# A helical minibinder for archaeal ribonuclease P protein component 1

Our target is protein component 1 of archaeal ribonuclease P, the enzyme that trims the 5′ ends of precursor tRNAs.

Target sequence: MNTIENVLKDELIGLHVEVVASKNKDQIGLKGRVVDETKNMLVIAQNSTEKKVYKAQTSFKFTLKDGQNVLVDGILLLARPEERIKKTIRKTRW

The site consists largely of strands and their adjoining loops, with a little helix alongside, and it mixes charged, polar and hydrophobic side chains. We approach it with a 91-residue minibinder, which faces the target with helices 1 and 4.

Starting binder: QSPEEEYERAMSLHRFQRAMQIIFGSPMARRIFARRAGEFESGFVAALLKNADEFGAGREVEISEDMLDYYNRQEASIRKIVIEILEAEDQ

Every structure here is computed, and every verdict on binding is drawn from those models rather than from measurement. Each variant is built on the current lead, meaning the best design so far, and compared with it.

## Q74K

Carrying Q74K, the binder is predicted to hold the target about as well as the starting design does. Neither glutamine nor lysine at this helix 4 position makes steady contact. The pose shifts, bringing binder M11 against target P81 and binder D90 against target H16, but to no clear advantage. The starting design remains our lead.

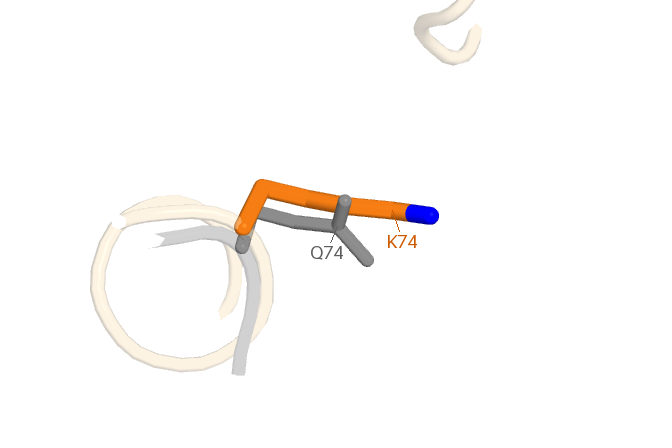
Q74K is shown with the old side chain in gray and the new in orange; target residues, blue in these close-ups, are too distant to appear here. Dashes in these pictures mark polar contacts in a single prediction; the discussion ignores those that don't recur across predictions.

## R79Q

R79Q underperforms the current lead in the predictions. The original arginine, on helix 4, lies against target V35, D36 and E50 and forms salt bridges with both acids. With glutamine, the model finds no reliable docking arrangement. A shorter, neutral side chain cannot make those bridges, which probably explains the loss. We keep R79.

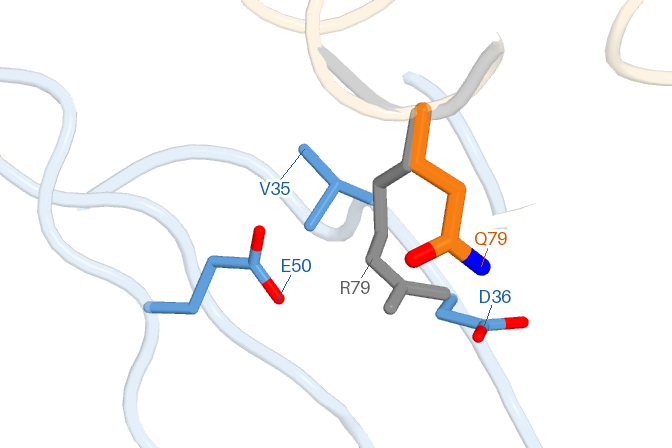
R79Q is overlaid on the earlier design's pose, beside target V35, D36 and E50.

## A19M

With A19M, predicted affinity rises above that of the current lead. Alanine on helix 1 has no lasting contact, whereas methionine reaches target I13. Binder H14 also settles against target I85. A longer, flexible nonpolar side chain suits an isoleucine neighbor, and the likely benefit is extra buried hydrophobic surface. A19M is carried forward.

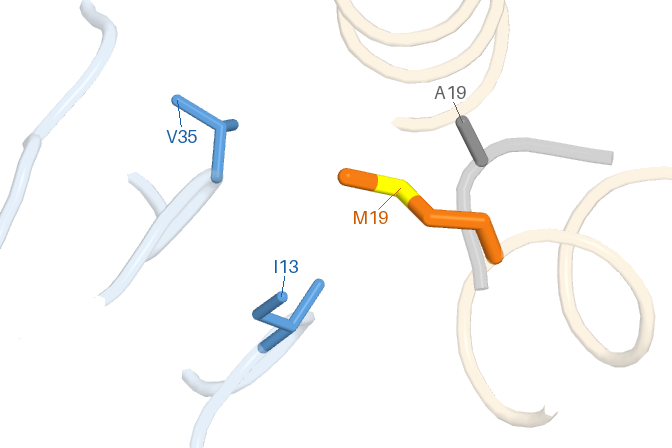
A19M appears with target I13 and V35.

## D66R

Adding D66R should make little difference to binding. The replacement reverses a charge on helix 4, but neither side chain engages the target consistently, so the charge seems to have little to act on. Binder H14 loses its contact with target I85 without evident cost. The lead is unchanged.

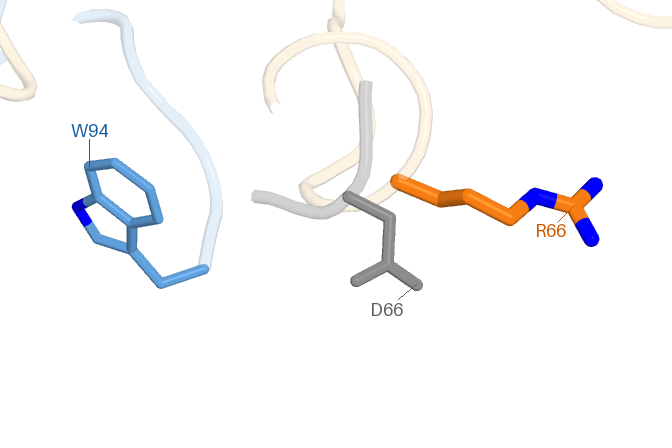
D66R appears with target W94.

## H14N

H14N makes the binder stickier toward the target in the model. In the current lead, this helix 1 histidine rests on target I85; asparagine only grazes target E11 and R84. The contacts alone do not explain the gain, though a smaller polar side chain may be easier to accommodate. Our lead becomes A19M/H14N.

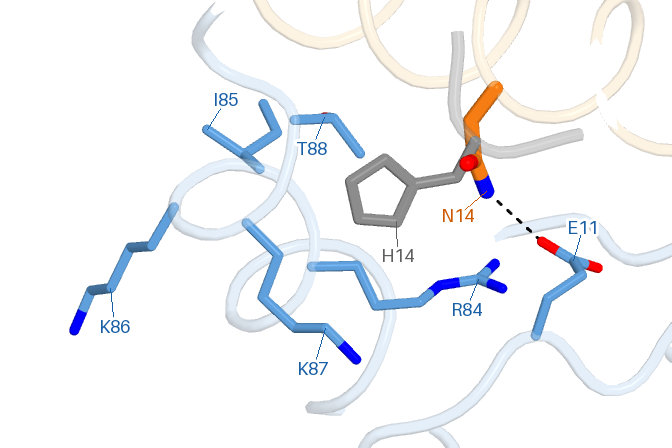
H14N appears with target E11, R84, I85, K86, K87 and T88.

## L86V

Carrying L86V, the binder forms a far weaker predicted interaction than the current lead. Leucine on helix 4 fits against target G14 and R33, while the valine variant has no convincing bound pose. Glycine has no side chain, so a partner must reach in to cover it. Valine is probably too short, and its branching near the backbone also suits a helix less well. L86 stays.

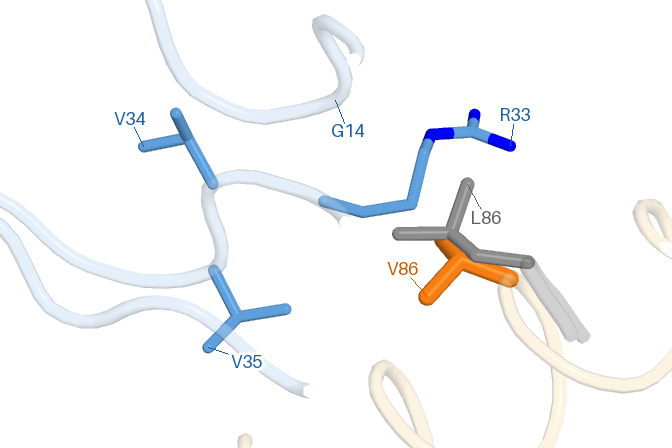
L86V appears with target G14, R33, V34 and V35.

## E89D

Set against the current lead, E89D falls short in the predictions. Both acids, near the end of helix 4, form a salt bridge with target R33, and binder R79 even gains packing against target D36. So the contacts offer no obvious cause. Perhaps the shorter aspartate makes its bridge with poorer geometry. We retain glutamate.

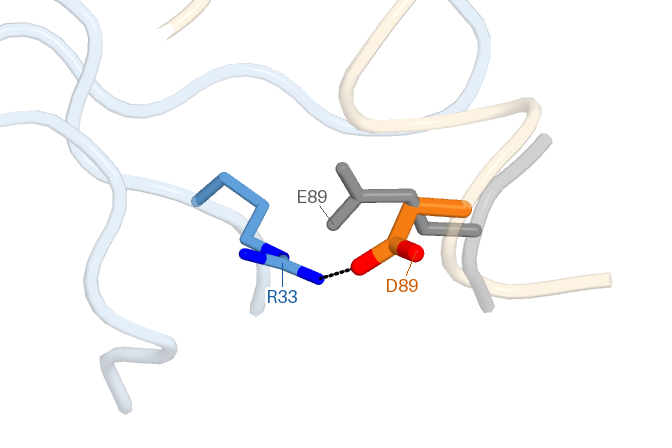
E89D appears with target R33.

## R79E

For R79E, computed affinity drops far below that of the current lead. Arginine bridges target D36 and E50 and leans on V35; with glutamate, no dependable pose emerges. Removing this positive charge was already costly, and reversing it presumably adds repulsion from both acids. R79 stays.

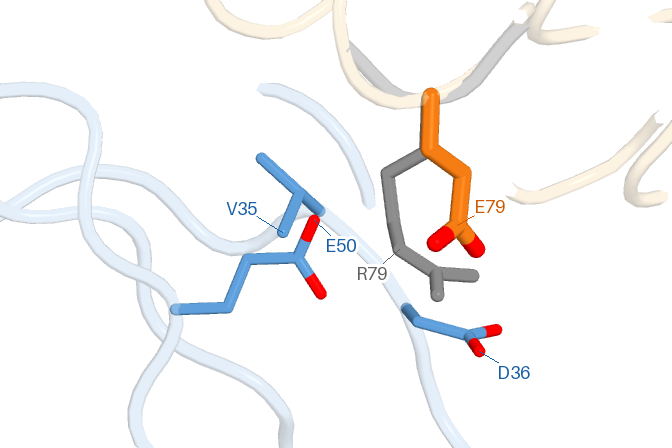
R79E is overlaid on the earlier design's pose, with target V35, D36 and E50.

## E87K

Adding E87K is expected to weaken binding. This helix 4 glutamate nestles against the target loop at N47 and S48, hydrogen bonding to the backbone of both and to the serine itself. Lysine keeps no steady contact, plausibly because it cannot accept hydrogen bonds as a carboxylate does.

Elsewhere, binder R15 gains a hydrogen bond to the backbone of target E37, and binder R79 trades packing on target E50 for D36. These changes do not compensate, and we keep E87.

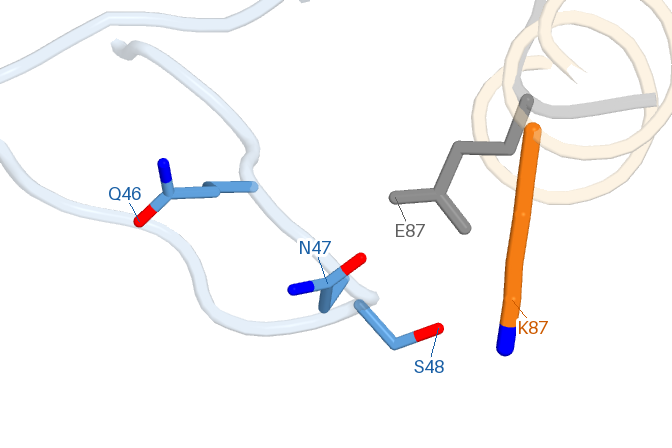
E87K appears with target Q46, N47 and S48.

## E75R

E75R renders the binder much stickier in the predictions. The glutamate on helix 4 sits close to target D36, negative beside negative. Arginine forms a salt bridge with that same aspartate and hydrogen bonds to the backbone of target E37.

The pose shifts too: binder R15 bonds to the E37 backbone, binder I22 meets target I13, and binder R79 packs against D36. Turning a repulsion into an attraction probably lets both helices seat better. The current lead is now A19M/H14N/E75R.

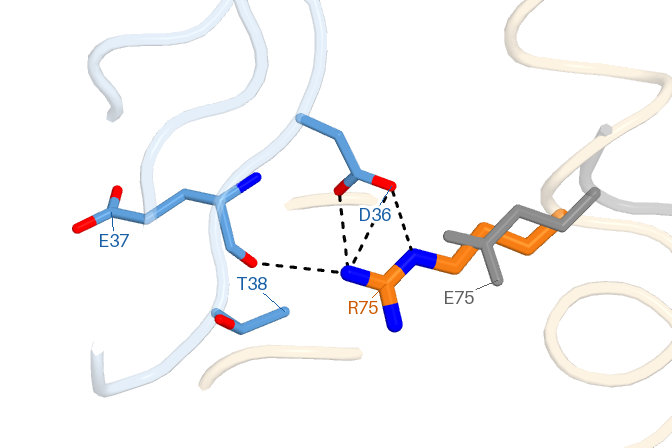
E75R appears with target D36, E37 and T38.

## K80D

Carrying K80D, the binder is modelled as gripping less firmly than the current lead. Lysine on helix 4 only brushes target E50, but aspartate puts a like charge beside it, a likely source of repulsion. As the pose shifts, binder F44, M67 and Y70 meet target W94, while binder M11 leaves target P81. More contacts need not mean a better design, and K80 stays.

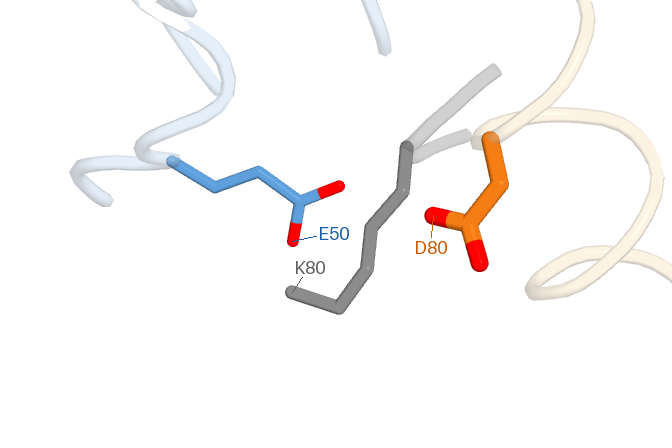
K80D appears with target E50.

## E89I

E89I trails the current lead in the predictions. Glutamate's salt bridge with target R33 gives way to a glancing touch from isoleucine, which has no charge to offer. Taken with the aspartate result, this suggests that the position benefits from both negative charge and glutamate's reach. We keep E89.

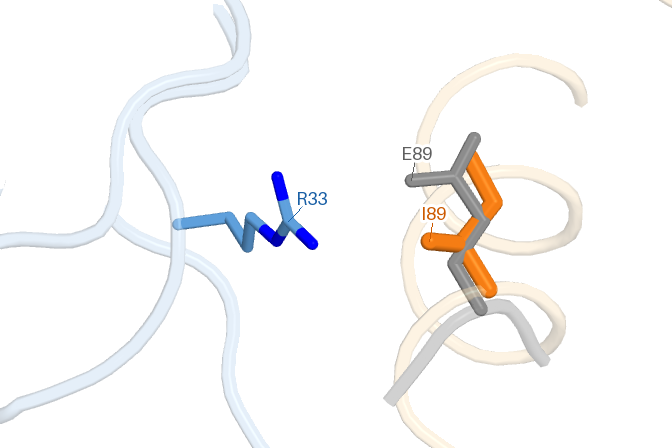
E89I appears with target R33.

## G43K

With G43K, predicted affinity roughly matches that of the current lead. Neither residue at this helix 3 position has a persistent target contact. Binder N14 gains a hydrogen bond to target T88 and binder E60 meets target K91, while binder M11 loses target P81. These adjustments bring no clear benefit, so the lead stands.

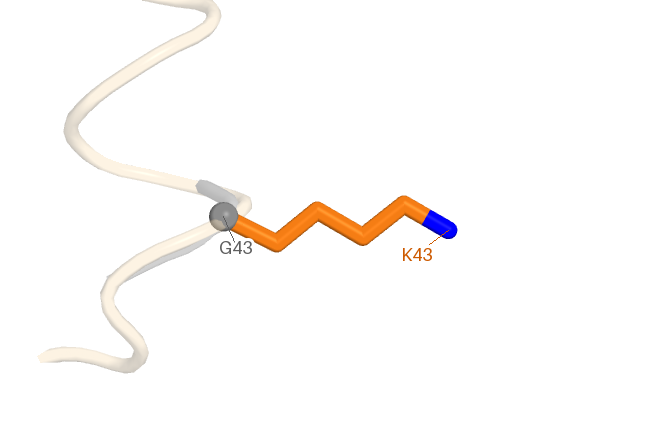
G43K is shown with the old binder overlaid on the new pose and no target residue near enough to draw.

## N14H

Adding N14H, which restores the original histidine, should loosen binding. In the current lead, asparagine packs against target E11, which histidine scarcely reaches. Binder Y7 gains contact with target K39, but binder M19 comes away from target I13. The larger ring may disturb how helix 1 sits. Asparagine is now favored in two different backgrounds, and we retain it.

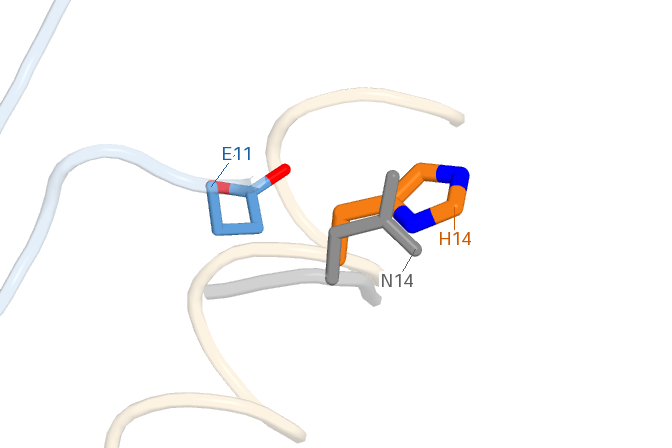
N14H appears with target E11.

## D90M

D90M leaves the binder much less sticky in the model. Aspartate at the end of helix 4 forms a salt bridge with target R33, whereas methionine makes only fleeting contact. Binder L86 gains a backbone hydrogen bond to R33, and binder R18 no longer sits near the like charge of target K65. Losing the salt bridge apparently outweighs both changes, so D90 stays.

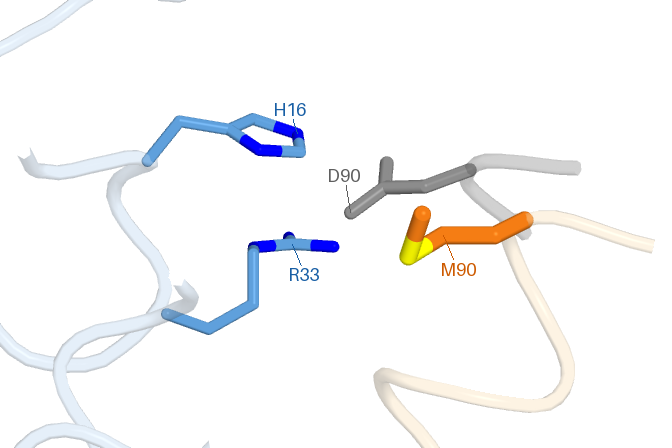
D90M appears with target H16 and R33.

## E8K

Carrying E8K, the binder makes a far weaker predicted interaction than the current lead. Glutamate on helix 1 only skims target K39, and lysine has no steady partner. Such slight contact does not account for so large a loss. Charges act at a distance, however, so attraction to K39 may have become repulsion. We keep E8.

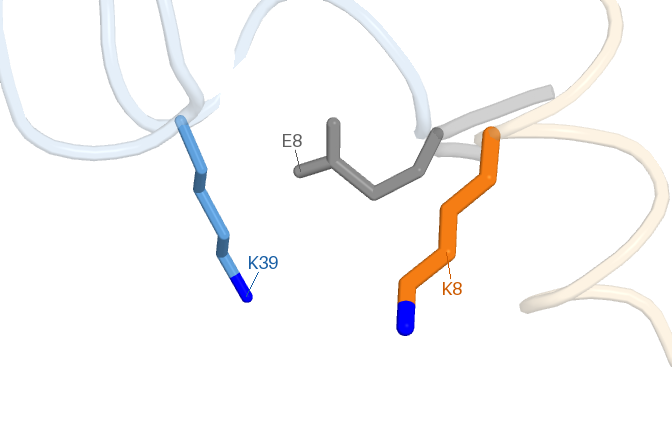
E8K appears with target K39.

## The resulting design

The best design overall is A19M/H14N/E75R. It is predicted to bind far better than the starting design, and its interface is modelled with confidence.

Final binder: QSPEEEYERAMSLNRFQRMMQIIFGSPMARRIFARRAGEFESGFVAALLKNADEFGAGREVEISEDMLDYYNRQRASIRKIVIEILEAEDQ

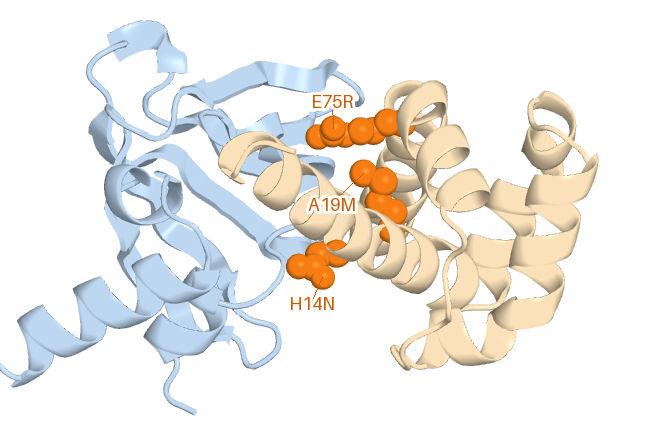
The whole final complex shows the target in pale blue, the binder in pale orange and the side chains that differ from the start as orange spheres.

## What this target wants

The predictions favor a binder that answers the target's charges patch by patch. Facing the acidic patch, they favor arginines: binder R15, R75 and R79 all bridge to target D36, and R79 also reaches E50. Facing target R33, they favor acids, with glutamate at binder position 89 and aspartate at 90. The target's N47–S48 loop is well served by the hydrogen bonding of binder E87.

Among these polar contacts, the models favor nonpolar side chains with enough reach: binder L86 over target G14, and binder M19 against target I13. Asparagine is preferred to histidine at binder position 14, beside target E11. Binder I22 also covers target I13, binder I83 meets target V35 and A45, and binder Y7 and M11 rest on target P81, although these positions are not varied here.

The things to avoid are acids at binder positions 75, 79 and 80, a neutral glutamine at 79, shortened side chains at 86 and 89, hydrophobic replacements at 89 and 90, and lysine at 8 or 87. Adding positive charge at 43, 66 or 74, where nothing steadily meets the target, brings no clear predicted gain.